# Substitutions in a minibinder against an archaeal lipoate–protein ligase

A phenylalanine at the start of a strand, next to a second phenylalanine in a loop, marks this site on an archaeal lipoate–protein ligase. The target sequence may be just one domain of the enzyme, and the binder is a helical protein of 90 residues. All structures and effects on binding here are computed, not measured.

Target: MRTITHVYKPKDGKMIRVILALDNGKISKVVFAGDFFIDPPEKIKELENTLNGKGIEEALHLIETLLGEKVNLIGCSIEDFKKALHEAYTKSRA

Starting binder: MKEFFKNLSEEERRALRAFAVNLEHELKQGVVDKEIVDGLMNLLLELLAKGNPKEAFKKMTEEIKRFYGTPEYKKALKSFISFIKEVLKQ

Co-folded model of the target and the binder:
């Protein structure tokens, strides 16, 4: 099993670094870091834990669900998280 | 120096808390990315109102950046987080 690191940097946004490992096409590790703030800040760990064991399509949906309510993002958007993960996933398959 | 931080707004306090947790999250990754750390510092400074608290934090971040590439860098970042947590207890 191989861990990859991908950096997503939208033109006018902040950087999101994704560390991703897959096991049989499902997420076995994911870490989101970057120069953004998420409030409440504990949400990032909740997201990372929830995505474990998920395939990519379910994971992208869970990002929408988990970050779409009672979460304030500064410096990035929900779409940025989805793109960052999807790009990391694509790299891990290559 | 704690005396300069007695009158932080609720928004400034939330920014400090978010900064501390996000920096702590980065530190736990084992290898600390300078670009992420610098970006977090810049975002914090953007969210602080002009005045003595902002200038004090700016000076502290500049001092920490001088340690980049040395073993003391992570220690300085951890000390900064601890200082911020003490400020937030006021």
């Amino acid at each position: 099993m191989r861990t990859i690191t991908h950096v997503y940097k939208p033109k006018d946004g902040k950087m999101i670094r994704v560390i991703l490992a897959l096991d049989n096409g499902k997420i076995s590790k994911v870490v989101f870091a970057g120069d953004f703030f998420i409030d409440p800040p504990e949400k990032i760990k909740e997201l990372e834990n929830t995505l474990n064991g998920k395939g990519i399509e379910e994971a992208l949906h869970l990002i929408e669900t988990l970050l779409g309510e009672k979460v304030n993002l500064i410096g990035c958007s929900i779409e940025d998280f989805k793109k960052a993960l999807h790009e990391a996933y694509t790299k891990s398959r290559a | 120096m704690k005396e300069f931080f007695k009158n932080l707004s609720e928004e400034e306090r939330r920014a400090l808390r978010a900064f501390a947790v996000n920096l702590e999250h980065e530190l736990k990754q084992g290898v600390v990315d300078k670009e992420i750390v610098d970006g977090l510092m810049n975002l914090l400074l953007e969210l602080l109102a002009k005045g003595n608290p902002k200038e004090a934090f700016k000076k502290m971040t500049e001092e920490i950046k001088r340690f980049y590439g040395t073993p003391e860098y992570k220690k300085a970042l951890k000390s900064f987080i601890s200082f911020i947590k003490e400020v937030l207890k006021q």

Each mutant is made from the best design so far and compared with it.

## A18E and L43Q

Q: Are A18E and L43Q together predicted to impair binding?

A: Yes, severely. Originally the binder's Ala18 (helix 1) rests on target Phe37, and its Leu43 (helix 2) on target Phe36, Phe37 and Ile74. The mutant has no reliable placement. Polar side chains may suit this oily patch poorly, but neither substitution is tested alone.

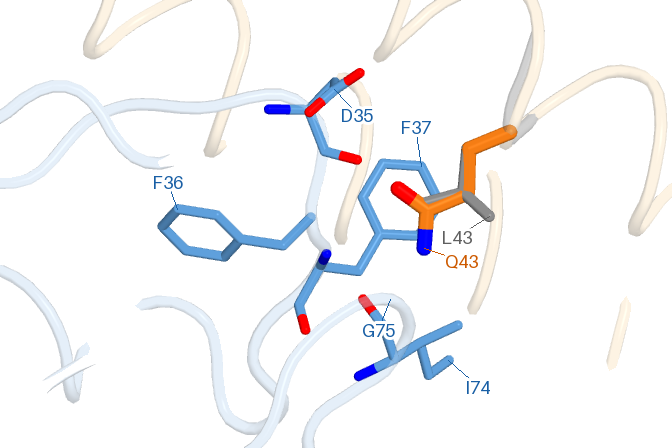
L43Q laid onto the earlier pose near target Phe36, Phe37 and Ile74, with the old side chain gray, the new one orange and target residues blue. Throughout, dashed lines are the polar contacts of just the one model drawn; the discussion ignores those that don't recur across predictions.

## A18E and L43M

Q: After A18E and L43M, is the binder expected to bind more or less avidly?

A: Much less avidly, it seems. Methionine keeps binder position 43 hydrophobic, yet the pose is again uncertain. Suspicion falls on the shared Glu18, a charge beside target Phe37, although methionine could also contribute.

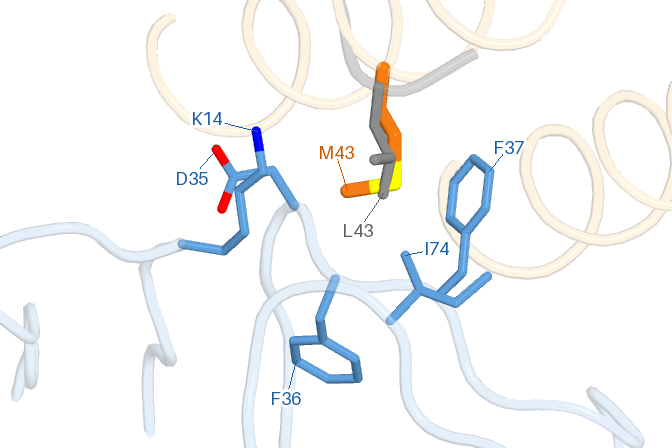
L43M near target Phe36, Phe37 and Ile74.

## G39V

Q: What is the expected affinity change for G39V?

A: A large decrease. The binder's Gly39, in helix 2, just grazes target Asp35. With valine no dependable pose emerges, perhaps because a side chain has no room here.

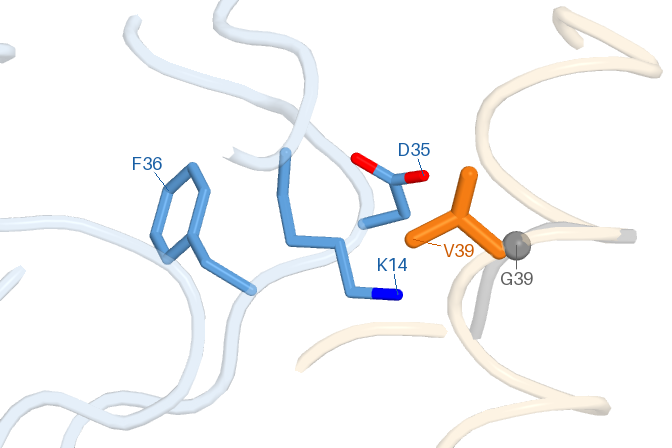
G39V laid onto the earlier pose near target Lys14, Asp35 and Phe36.

## G39H

Q: Is the binder predicted to bind better with G39H?

A: No, far worse. Histidine could in principle pair with target Asp35, but this mutant also lacks a convincing pose. Since two quite different side chains fare alike, glycine's smallness probably matters.

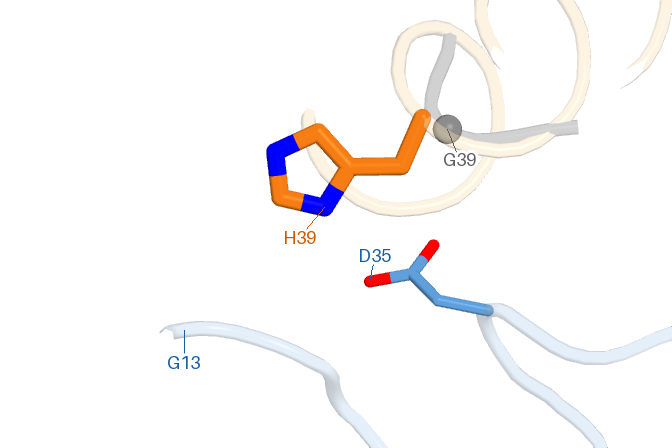
G39H near target Gly13 and Asp35.

## I36L

Q: My colleague expects the I36L mutant to bind more poorly than the best design so far. Do the predictions agree?

A: No, predicted binding is comparable. In helix 2, leucine keeps isoleucine's contacts with target Met15, Arg17 and Gly34 but loses Ala33.

The binder's Glu26 trades its salt bridge to target Arg17 for contact with Ala33 and a hydrogen bond to the Gly34 backbone. Binder His25 releases the target's Phe32 backbone, while binder Val31 gains a backbone hydrogen bond to target Arg17. These exchanges seem to cancel, and Ile36 stays.

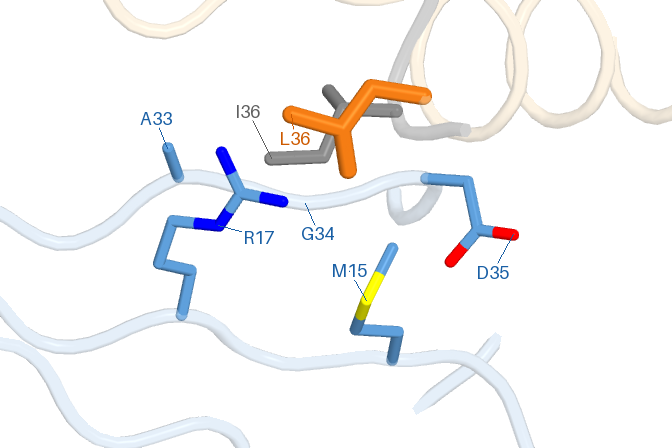
I36L near target Met15, Arg17, Ala33 and Gly34.

## E46A

Q: Does E46A impair predicted binding?

A: No, it is left intact. The binder's Glu46, in helix 2, only brushes target Lys14, and alanine makes no lasting contact. Despite their opposite charges, the original pair apparently contributes little. Glu46 is retained.

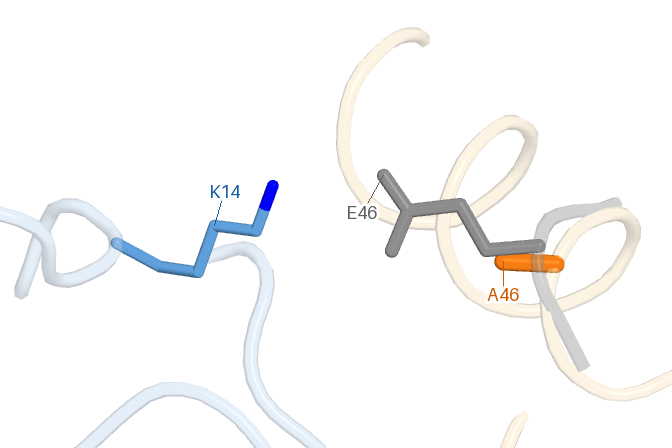
E46A near target Lys14.

## L40K

Q: After L40K, is modelled binding more or less avid?

A: Much more avid, it seems. The binder's Leu40, in helix 2, lies against target Asp35 and Phe37. Lysine keeps the Phe37 contact, packs against Gly34 and hydrogen-bonds to the backbone of Gly34 and Phe36. Its hydrocarbon stem can cover the ring while its amine reaches carbonyl oxygens, a likely source of the gain.

Elsewhere, binder Asn22 gains hydrogen bonds to the backbone of target Ile38 and Pro41. Binder His25 loses its bond to target Phe32 and meets Lys45, and binder Glu26 loses its salt bridge to target Arg17. L40K is carried forward.

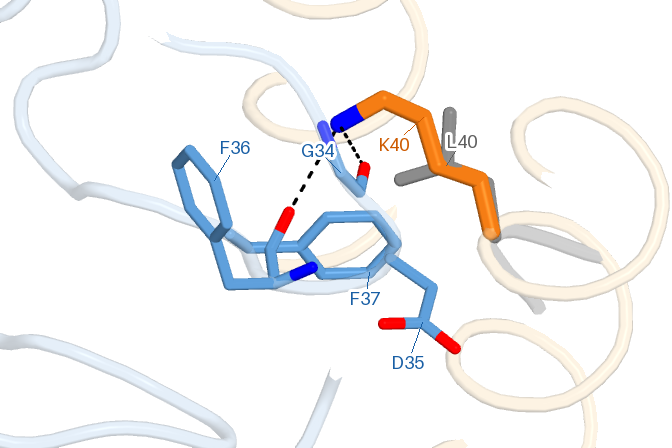
L40K near target Gly34, Asp35, Phe36 and Phe37.

## K54R and F80M

Q: What is the expected affinity change for the mutant with K54R and F80M?

A: An increase. Neither binder position 54 (helix 3) nor 80 (helix 4) touches the target steadily, before or after. The contacts therefore do not explain the gain, and neither substitution can be credited alone. Both are carried forward.

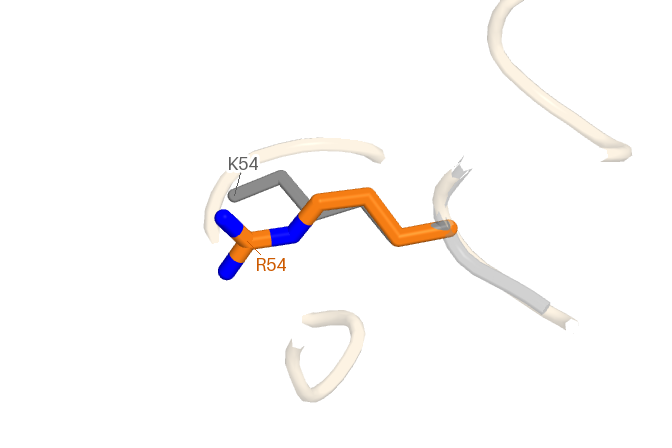
K54R, with no target residue close enough to draw.

## F19L

Q: Is the binder predicted to bind better with F19L?

A: No, worse. The binder's Phe19, in helix 1, packs against target Phe37. Leucine does too, but presumably offers less than a broad aromatic ring.

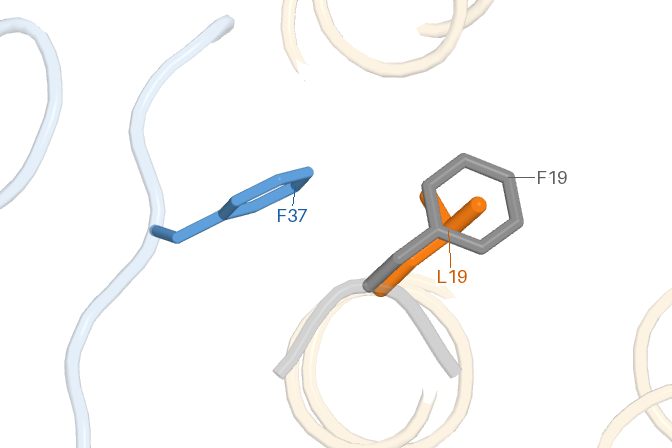
F19L near target Phe37.

## N22L

Q: Is my colleague right to expect the N22L mutant to bind more poorly than the best design so far?

A: No, it is predicted to bind more strongly. The binder's Asn22, in helix 1, hydrogen-bonds to the backbone of target Ile38 and Pro41. Leucine gives up those bonds and nestles among target Phe37, Ile38, Pro41 and Ile44. Burying this nonpolar surface plausibly pays better than bonds that water could also supply.

Binder Glu26 also gains a hydrogen bond to the target's Gly34 backbone, while the binder's own Arg17 leaves target Pro41. N22L is carried forward.

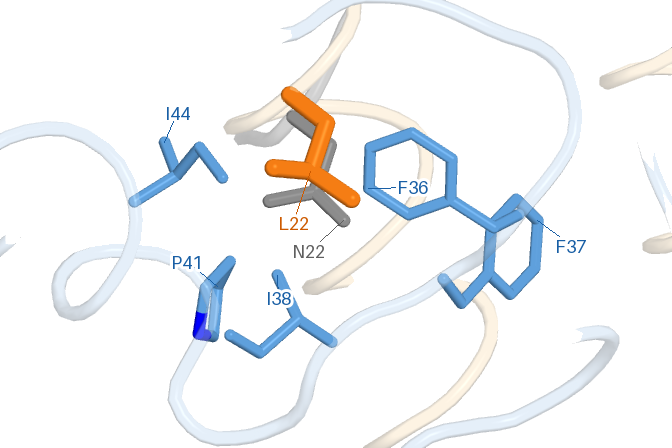
N22L near target Phe37, Ile38, Pro41 and Ile44.

## I36Y

Q: Is I36Y predicted to impair binding?

A: Yes, greatly. The binder's Ile36 sits against target Arg17, Ala33 and Gly34, whereas tyrosine finds no stable contact. Binder Leu22 also loses target Ile38, and binder His25 loses Ile44 and Lys45. A spot that accepts leucine seems too tight for this ring.

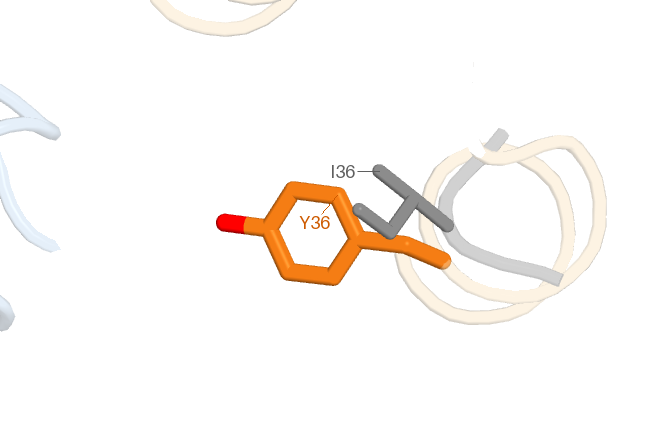
I36Y, with the old binder laid onto the new pose and no target residue close enough to draw.

## F19I

Q: After F19I, is the binder expected to bind more or less avidly?

A: Less avidly, it seems. Like leucine, isoleucine still touches target Phe37, so the contacts alone do not explain the drop. Both results suggest that binder position 19 prefers a ring to a smaller aliphatic group.

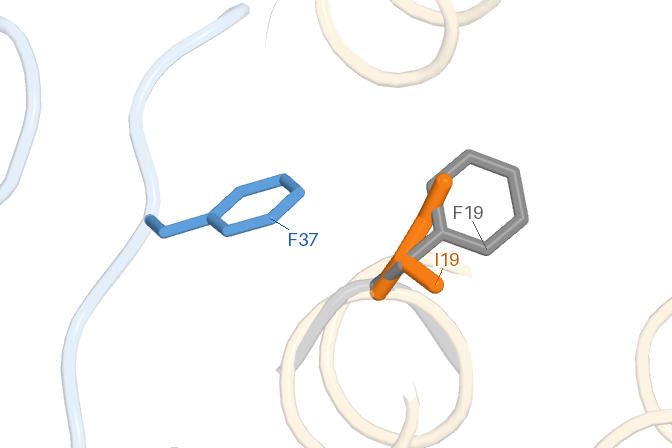
F19I near target Phe37.

## K40H

Q: What is the expected affinity change for K40H?

A: A large decrease. Histidine keeps lysine's hydrogen bond to the target's Gly34 backbone and touches Asp35, but loses the Phe36 bond and the packing on Gly34 and Phe37. Binder Glu26 loses its bond to Gly34 too. A short, rigid ring apparently cannot match lysine's reach.

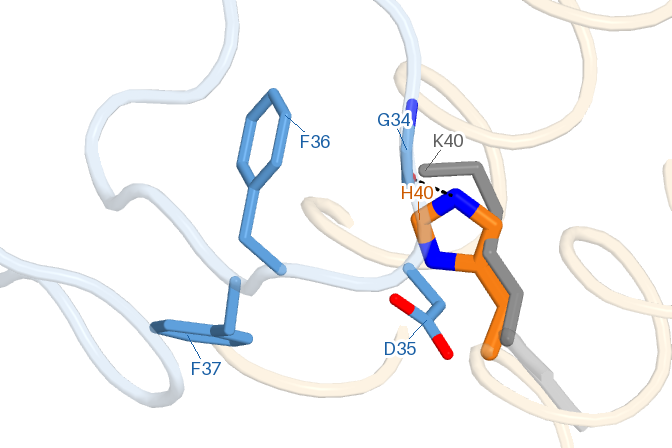
K40H near target Gly34, Asp35, Phe36 and Phe37.

## L47K

Q: Is the binder predicted to bind better with L47K?

A: No, about the same. The binder's Leu47, in helix 2, touches target Phe37 and Ile74. Lysine keeps only Ile74, and binder Leu22 slips off target Ile38. Position 47 may be peripheral enough to leave a charge in water. Leu47 stays.

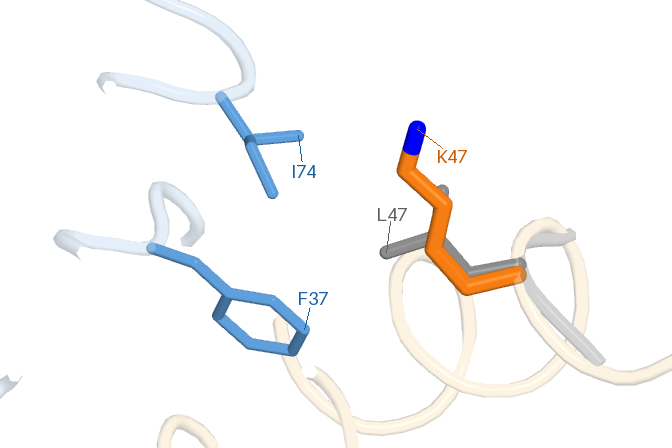
L47K near target Phe37 and Ile74.

## Q29E

Q: My colleague expects weaker binding from the Q29E mutant than from the best design so far. What is your opinion?

A: Binding is predicted to be comparable. Glutamate keeps the contact that the binder's Gln29, in helix 1, makes with target Val31, and adds a salt bridge to target Lys29. The cost of shedding water may offset that attraction. Gln29 is retained.

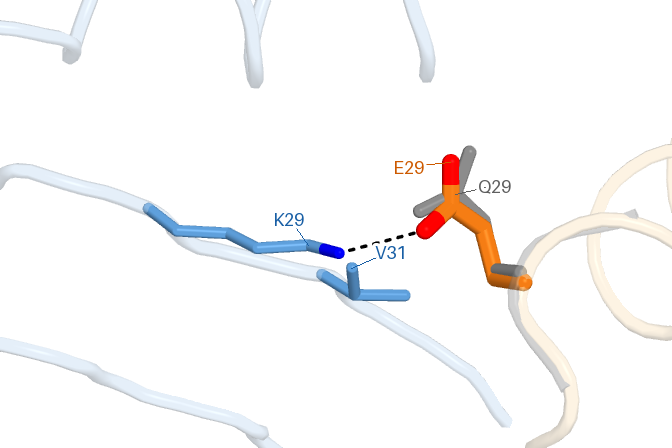
Q29E near target Lys29 and Val31.

## A15M

Q: Does A15M impair predicted binding?

A: No, it is essentially unchanged. The binder's Ala15, in helix 1, hardly reaches target Phe37. Methionine extends to target Asp39 and Ile74, but binder Leu47 loses Ile74, so one contact may simply replace another. Ala15 stays.

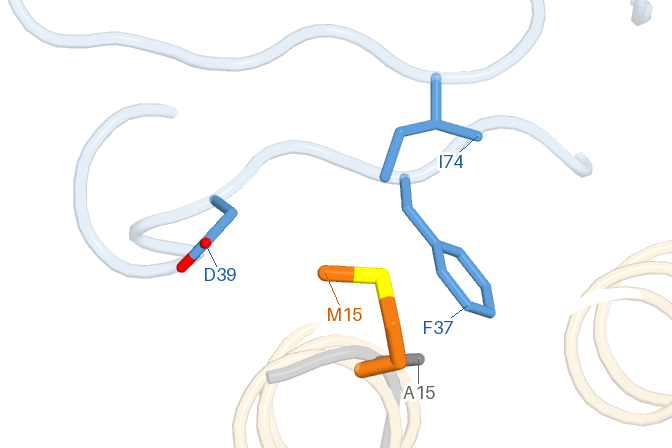
A15M near target Phe37, Asp39 and Ile74.

## E35M and L43W

Q: After E35M and L43W, both in helix 2, is modelled binding more or less avid?

A: Far less avid, it seems. The binder's Glu35 packs against target Met15 and forms a salt bridge with Arg17, whereas methionine merely skims target Asp35. Tryptophan keeps only Phe37 of Leu43's partners, losing Phe36 and Ile74.

Binder His25, Val31 and Ile36 also lose contact with target Lys45, Val31 and Arg17, respectively. The lost charge, the added bulk or both could be responsible.

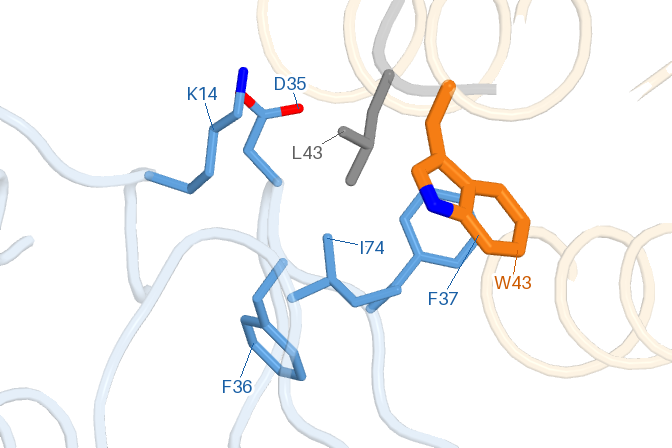
L43W near target Phe36, Phe37 and Ile74.

## K40I

Q: What is the expected affinity change for K40I?

A: A large decrease. No trustworthy pose remains. Isoleucine's side chain cannot make lysine's hydrogen bonds to target Gly34 and Phe36. The starting leucine cannot either, yet it holds a pose, so branching close to the backbone may be a further handicap.

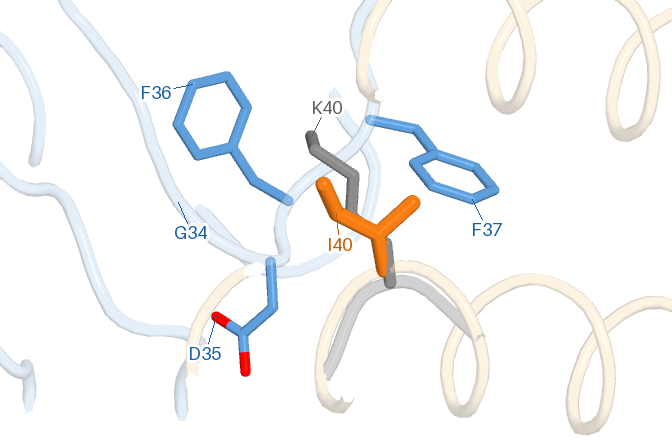
K40I laid onto the earlier pose near target Gly34, Asp35, Phe36 and Phe37.

## What the target wants

The best design overall carries N22L, L40K, K54R and F80M. It is predicted to bind far better than the start, with a confidently modelled interface.

Final binder: MKEFFKNLSEEERRALRAFAVLLEHELKQGVVDKEIVDGKMNLLLELLAKGNPREAFKKMTEEIKRFYGTPEYKKALKSMISFIKEVLKQ

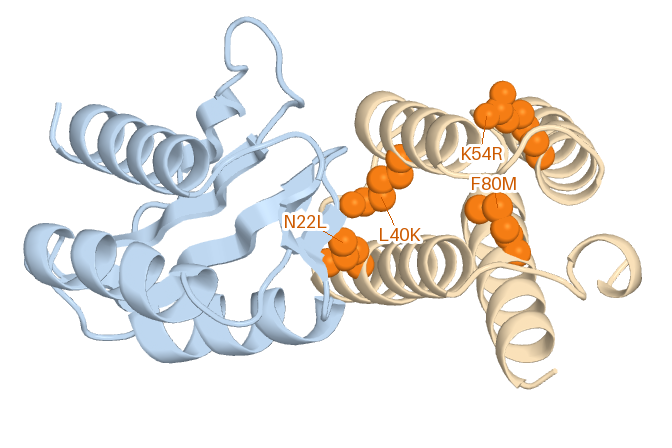
The final complex, with the target pale blue, the binder pale orange and side chains that differ from the start as orange spheres.

Target Phe37 is the hub, surrounded by binder Ala18, Phe19, Leu22, Lys40, Leu43, Leu44 and Leu47. The predictions favor an aromatic ring at binder position 19, leucine at 22 against the patch from target Phe37 to Ile44, and lysine at 40 to reach the backbone of target Gly34 and Phe36. They also favor glycine at 39 and isoleucine or leucine at 36. The tested substitutions at binder positions 15, 29, 46 and 47 make little predicted difference.

The predictions argue against valine or histidine at binder position 39, tyrosine at 36, histidine or isoleucine at 40, and leucine or isoleucine at 19. Ala18, Glu35 and Leu43 are safest kept, although the evidence for them comes only from paired substitutions.